Q: The target is a bacterial YjbQ family protein with this sequence: MSIKNEFLEIETAAGIEIYNLTPQIIDILNASGIKNGQVIVFSRHTTTALAINENEERLIADLKVYLRKLAPESDKYLHNDLHLRDVPPDEPINAHSHLMAMTLNNNEVIPVVDGKLALGTWQSVLFFELDGPRKRNILVQVSGEGSRE

The starting design is a 67-residue minibinder: QVSEAELDAMAKEYIKKHPKQFPIFRRRANGDDDDDDDGDGVVYTPYNPAVMAQLKAEIRRRLARQQ

Modelled complex:
Amino acid sequence: MSIKNEFLEIETAAGIEIYNLTPQIIDILNASGIKNGQVIVFSRHTTTALAINENEERLIADLKVYLRKLAPESDKYLHNDLHLRDVPPDEPINAHSHLMAMTLNNNEVIPVVDGKLALGTWQSVLFFELDGPRKRNILVQVSGEGSRE
Amino acid sequence: QVSEAELDAMAKEYIKKHPKQFPIFRRRANGDDDDDDDGDGVVYTPYNPAVMAQLKAEIRRRLARQQ
Repeated sequence: MSIKNEFLEIETAAGIEIYNLTPQIIDILNASGIKNGQVIVFSRHTTTALAINENEERLIADLKVYLRKLAPESDKYLHNDLHLRDVPPDEPINAHSHLMAMTLNNNEVIPVVDGKLALGTWQSVLFFELDGPRKRNILVQVSGEGSRE
Repeated sequence: QVSEAELDAMAKEYIKKHPKQFPIFRRRANGDDDDDDDGDGVVYTPYNPAVMAQLKAEIRRRLARQQ
């Protein structure tokens, strides 16, 4: 049993943007030498999310529209009452981004079978920036056995 | 009937048209936000082989769905 931790750093685009992490995760898995086990993908932020879905351009556009319907930026949110909170002067106005994140996950777990992620044909690991632009950090932890000897 | 060269060209064209979707990722062994790190990590540019391989696989799957 071995465990490998790798961190992905990214500077994200403004607003809501969705990134396909699958290639980076596969490269990390291959470099680890682990053949059977699991990968945990974990976002270390409260205004981001992870989900497994189809990486298709029109679906990605629909996802952005859907999230904006769920938590419109223009709505009134108590979290945005900065004058009532003990916060630094540069605290962002982003309650909508926290709420969007709550409808998704901050992590995904993907089994590793015979050196490969056990993703279905149409599954990609998608990273959601919900409050860009930002510098973001994503942990990819691979654990398992390197050989089936 | 799509050749590997055609897939490569299609993937590159897609990246050019969607630059926001293809940022640079940096891979590091530690999780600190320290800007003074050693800089040993792998860098994933838009045309990195892993990125290209996945995008070409996606294109191939979509072309097969249309047939």

Where do they meet?

A: The binder's first strand pairs with the target's strand at F7 and E9, beside nonpolar L8 and I10. Its second helix runs from target P23 toward W122, past an acidic stretch that includes E54 and E56. All structures and outcomes here are computed, not measured, with changes in binding reflecting how a structure prediction model scores each interface.

Q: With the starting design as the reference, what does R28K do to the binder?

A: It is predicted to be harmless, with no gain, so the reference stays. Lysine keeps this strand position's backbone hydrogen bonding to target F7 and its salt bridge to E9. Either positive side chain seems to serve.

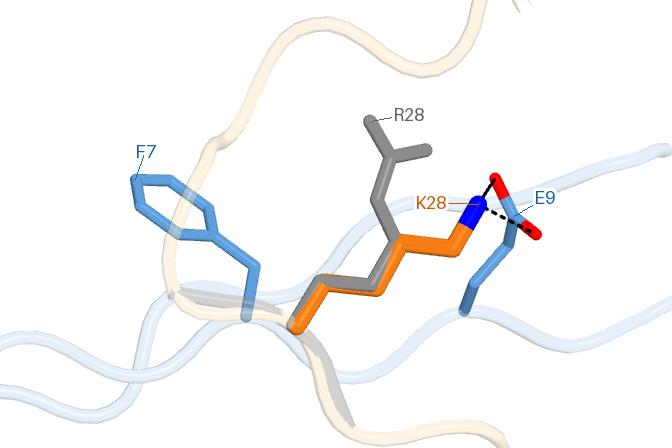
Binder edit R28K beside target F7 and E9, with the old side chain gray, the new one orange and target residues blue. The close-ups each come from a single predicted structure, whose polar contacts are dashed; some don't hold up in repeat predictions, and the text doesn't count them.

Q: What about R26V+R28M+N30S+G31Q?

A: The modelled interface deteriorates sharply, and the binder has no reliable placement. In the reference, binder R26 and R28 pair through their backbones with target E9 and F7. Methionine cannot keep R28's salt bridge, but the four edits share the blame.

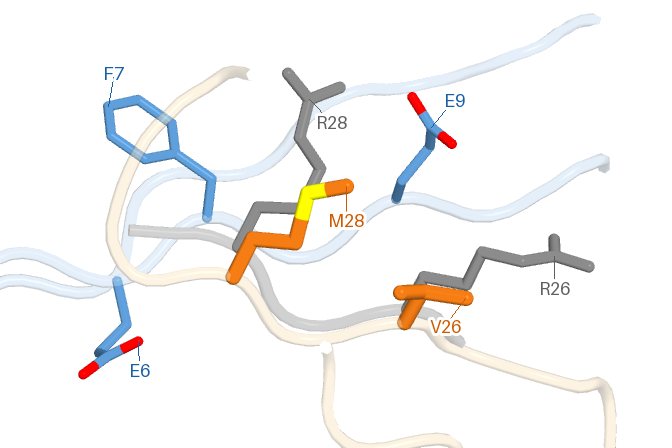
R26V and R28M with target E6, F7 and E9.

Q: And R65L, in the second helix?

A: The score is about level, so it is not kept. Leucine still lies against target W122 but gives up the salt bridge to E54, and a few contacts elsewhere disappear. That bridge appears dispensable.

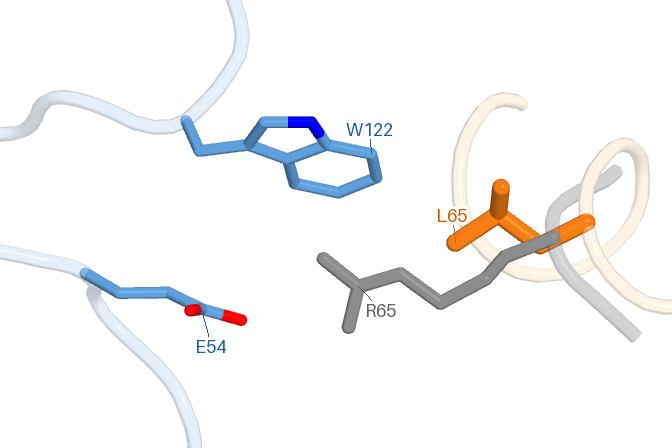
R65L with target E54 and W122.

Q: How does F25I fare in the first strand?

A: It is superior by the score and becomes the reference. Phenylalanine touches target I10, Y19, L21 and Q24; isoleucine touches L8, I10 and Q24. Although some contacts elsewhere are lost, a compact, branched side chain that favors strands may fit this nonpolar patch better.

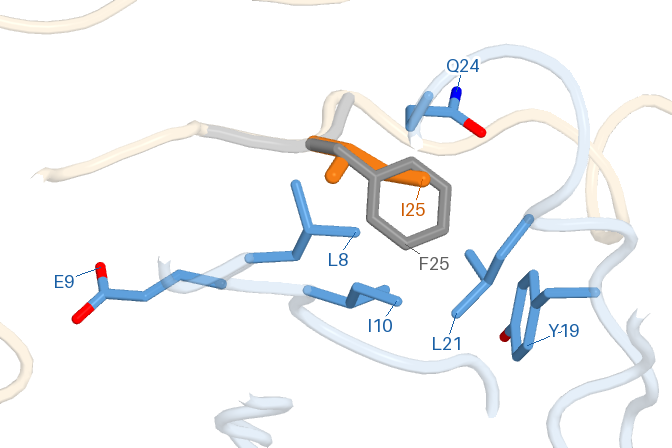
F25I among target L8, I10, Y19, L21 and Q24.

Q: What happens with R27H, on the same strand?

A: It is predicted to be harmful and is dropped. Histidine keeps the contacts with target E6, L8 and I28 and hydrogen-bonds to E6, but arginine's salt bridges to E6 and D27 vanish. A shorter, mostly neutral side chain probably suits those two acids less well.

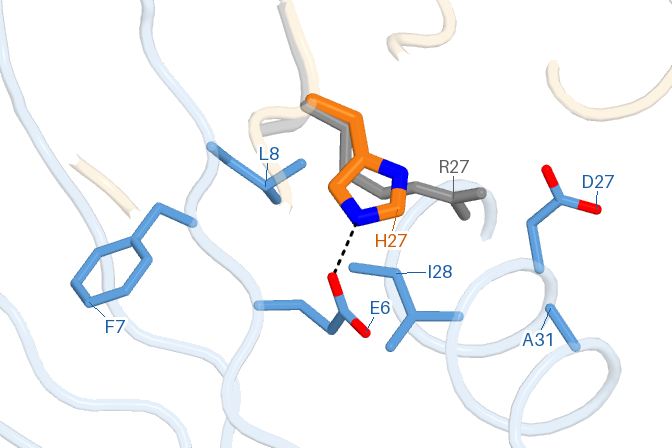
R27H with target E6, L8, D27 and I28.

Q: What comes of K17H+K20Y+I25K+R65Y?

A: This variant is far inferior by the score, with no dependable docking. Binder K20 normally touches target A13 and E17, and R65 touches E54 and W122. A charged lysine at 25, facing target L8 and I10, is a plausible culprit, though it is not isolated.

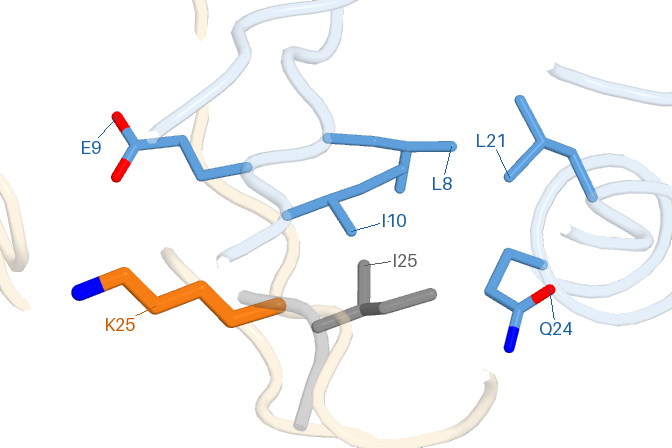
I25K with target L8, I10, L21 and Q24.

Q: And I25F+P49A+V51D+R62K?

A: The modelled interface deteriorates badly, leaving the binder's position uncertain. I25F alone would only restore the starting design, which docks, so the helix edits likely contribute. V51D puts an acid near target P23 and Q24, while R62K shortens a side chain that hydrogen-bonds to the backbone of target N55.

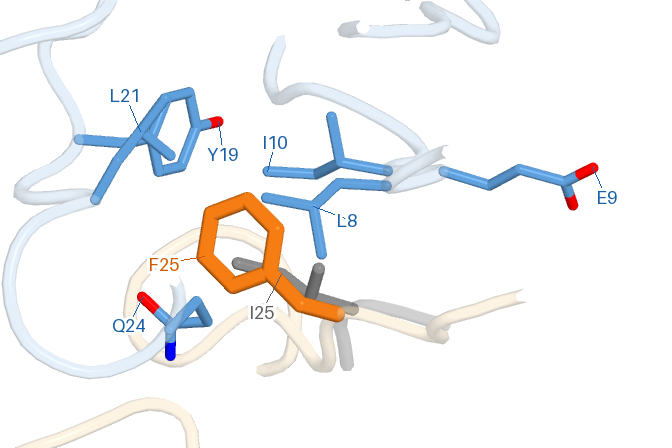
I25F with target L8, I10, Y19, L21 and Q24.

Q: What does I25T do by itself?

A: It is predicted to be very harmful, and no convincing complex forms. Threonine is branched like isoleucine, but smaller and polar. Branching alone is evidently insufficient: the patch at target L8 and I10 seems to need nonpolar bulk.

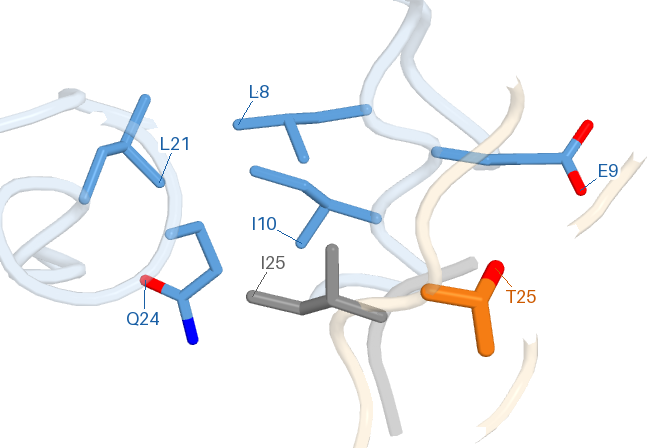
I25T with target L8, I10, L21 and Q24.

Q: How about A29P, just past the strand?

A: The modelled interface is essentially unchanged, and the reference stays. Both residues only graze target N5, E6 and F7, so this loop appears to accept proline's rigidity.

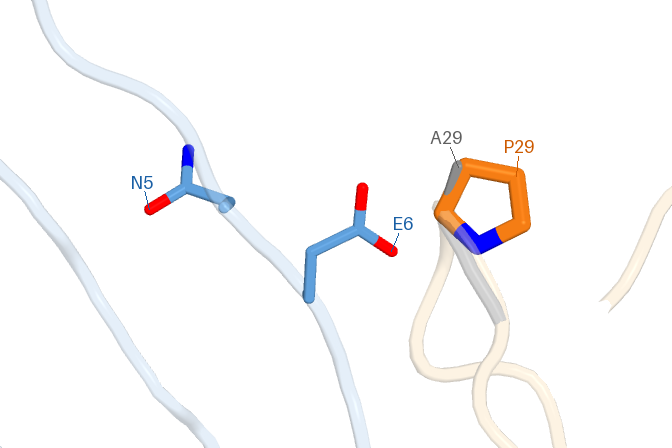
A29P near target N5 and E6.

Q: What is the result of K17Y+I24V+I25M+R27F?

A: It is far inferior by the score, although the binder still docks. Methionine at 25 keeps isoleucine's contacts and adds target L21. Phenylalanine at 27 touches target L8 and I28 but loses both salt bridges, a likely but unproven cost. Binder positions 17 and 24 make little or no contact either way.

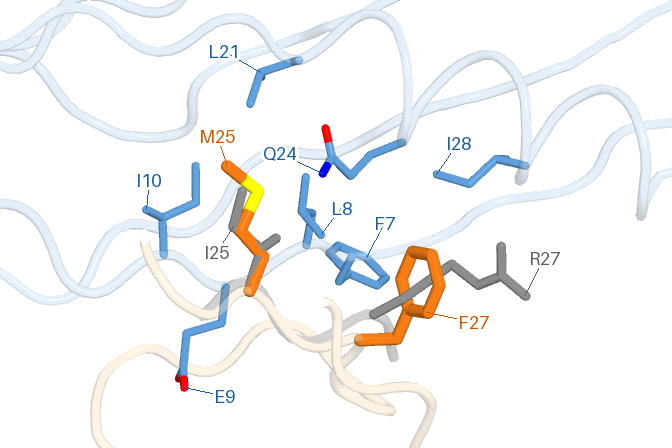
I25M and R27F with target L8, I10, L21, Q24 and I28.

Q: And Q21R, in the loop before the strand?

A: The modelled interface improves, making this the reference. Glutamine only brushes the target, whereas arginine rests against target E17 and I60 and hydrogen-bonds to N55 and the backbone of I18. Its length and multiple hydrogen-bond donors probably let it bridge these separate segments.

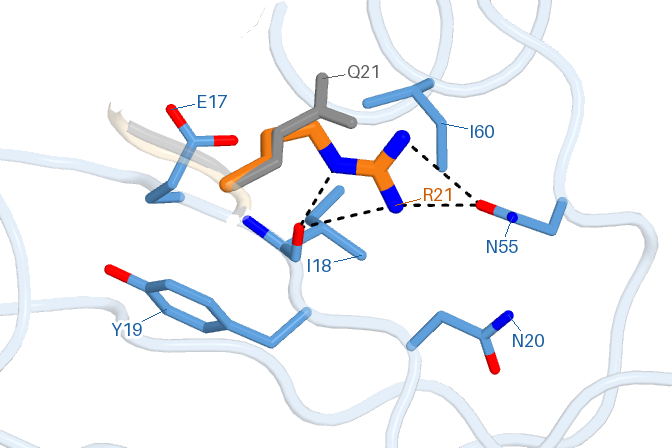
Q21R with target E17, I18, N55 and I60.

Q: What does A29P+G31P+N48S+Q54N give?

A: The set is predicted to be helpful, and all four edits join the reference. Binder P31 settles against target F7 and R44, which glycine hardly reaches. Binder N54 keeps glutamine's contact with target P23, loses T22 and hydrogen-bonds to N20, while binder E58 loses its own bond to N20. Binder P29 and S48 make little or no contact. The prolines may stiffen the loop, but no single edit can take the credit.

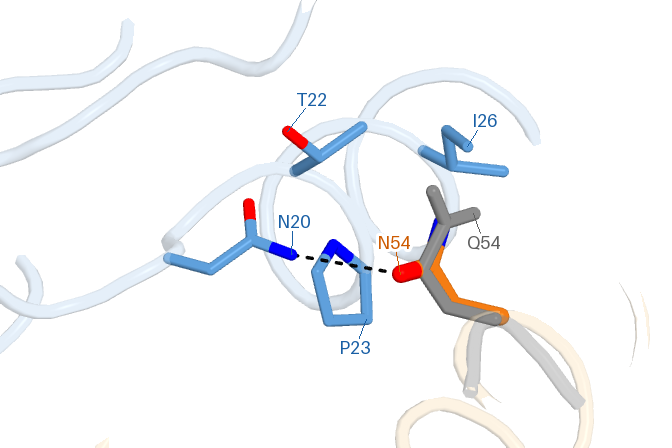
Q54N with target N20, T22 and P23.

Q: How does R27H behave on this reference?

A: It is again inferior by the score and is not kept. Histidine holds on to target E6 alone, losing both salt bridges and the contacts with L8 and I28. Contacts around target E57 also rearrange. The repeated result supports arginine here.

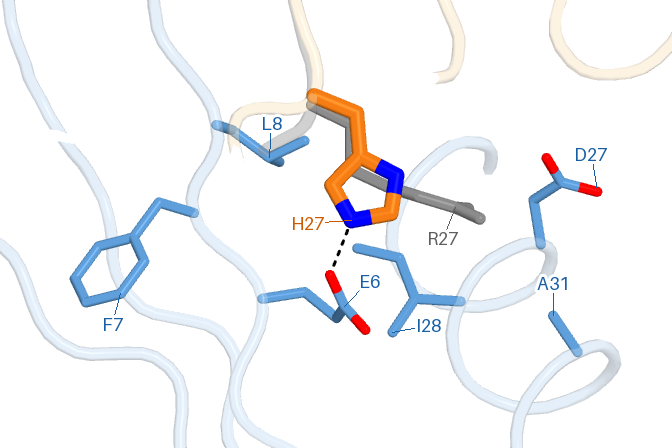
R27H with target E6, L8, D27 and I28.

Q: What about I25K+R26V+P29Q+N30V?

A: The modelled interface deteriorates severely, with no trustworthy arrangement. Binder R26 pairs with target E9 through its backbone, which valine could also do, and positions 29 and 30 are peripheral. That makes the charge at 25 the leading suspect, without proving it.

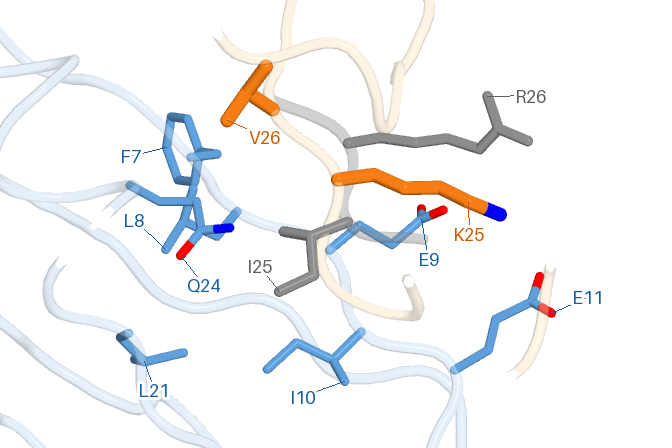
I25K and R26V with target L8, E9, I10 and Q24.

Q: And Y14N+I25S+R26H+R62F?

A: These are predicted to be strongly harmful together, and the docking becomes unreliable. Serine removes the nonpolar bulk at 25. Phenylalanine at 62 cannot reproduce arginine's salt bridge to target E54 or its hydrogen bond to the backbone of N55. Either loss could matter.

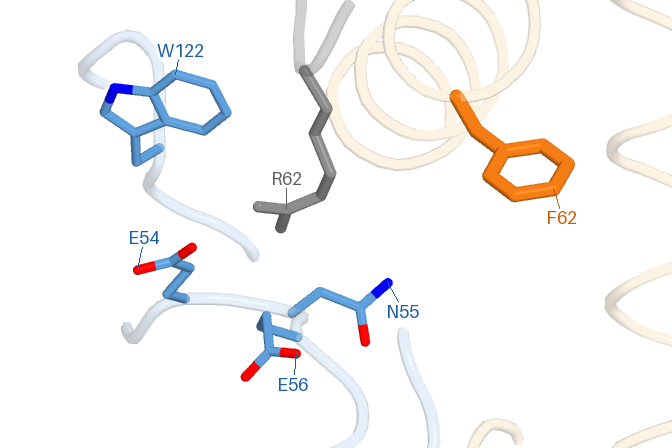
R62F, with the variant laid onto the earlier design's pose, beside target E54, N55, E56 and W122.

Q: What does D33A do in the acidic loop?

A: The score hardly moves, so the reference stands. Neither residue makes lasting contact with the target. Binder R65 gains a salt bridge to target E54, with no evident benefit.

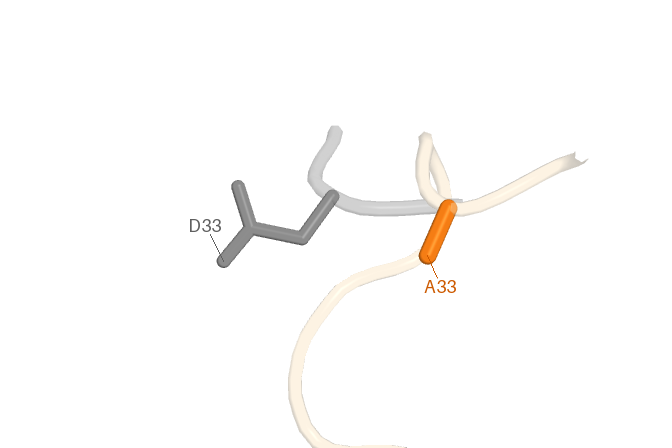
D33A, with no target residue close enough to be drawn.

Q: How about N30R?

A: It is predicted to be harmless but no better, and is left out. Arginine, like asparagine, only skims target F7, so the added charge seems to find no partner.

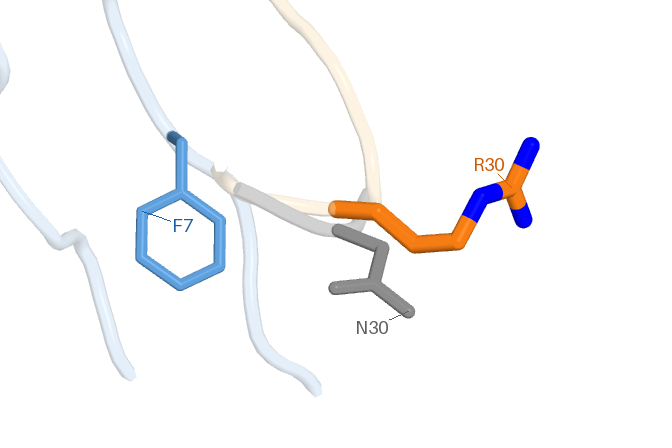
N30R near target F7.

Q: What happens with Y14N+R27E+R28S+Y44F?

A: The variant is inferior by the score and is dropped. Glutamate at 27 puts a negative charge beside target E6 and D27. Serine at 28 keeps the backbone pairing but loses the bridge to target E9, and phenylalanine at 44 loses tyrosine's hydrogen bond to target D27. Asparagine at 14 makes no lasting contact. Repulsion and lost polar bonds plausibly outweigh a new bridge from binder D32 to target R44, though their shares are unknown.

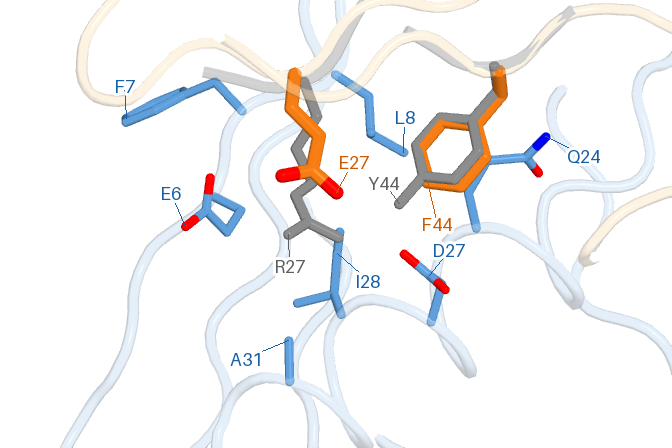
R27E and Y44F with target E6, L8, Q24 and D27.

Q: Which design is best overall?

A: The one carrying Q21R+F25I+A29P+G31P+N48S+Q54N, which is far superior to the start by the score and has a confidently predicted interface.

Its sequence is: QVSEAELDAMAKEYIKKHPKRFPIIRRRPNPDDDDDDDGDGVVYTPYSPAVMANLKAEIRRRLARQQ

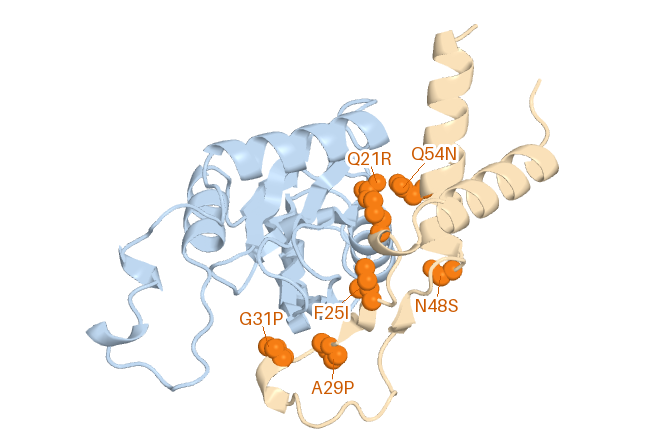
The whole final complex, with the target pale blue, the binder pale orange and side chains that differ from the start as orange spheres.

Q: What does this target want from a binder?

A: The predictions favor a strand whose backbone, at binder positions 26 and 28, pairs with target E9 and F7. Position 25 does best with isoleucine against target L8 and I10. Position 27 favors arginine for target E6 and D27, and position 28 accepts arginine or lysine beside target E9. Arginine at 21 adds hydrogen bonds to target I18 and N55.

Binder P31 against target F7 and binder N54 beside target N20 are favored only as part of a set. Binder Y44 bonds to target D27, and binder R61 and R62 reach the region around target W122, but none is tested alone. Binder positions 29, 30, 33 and 65 tolerate the single edits tried.

The predictions argue against polar side chains at 25, most directly threonine, and against giving up the positive charge at 27, where the binder faces two of the target's acids.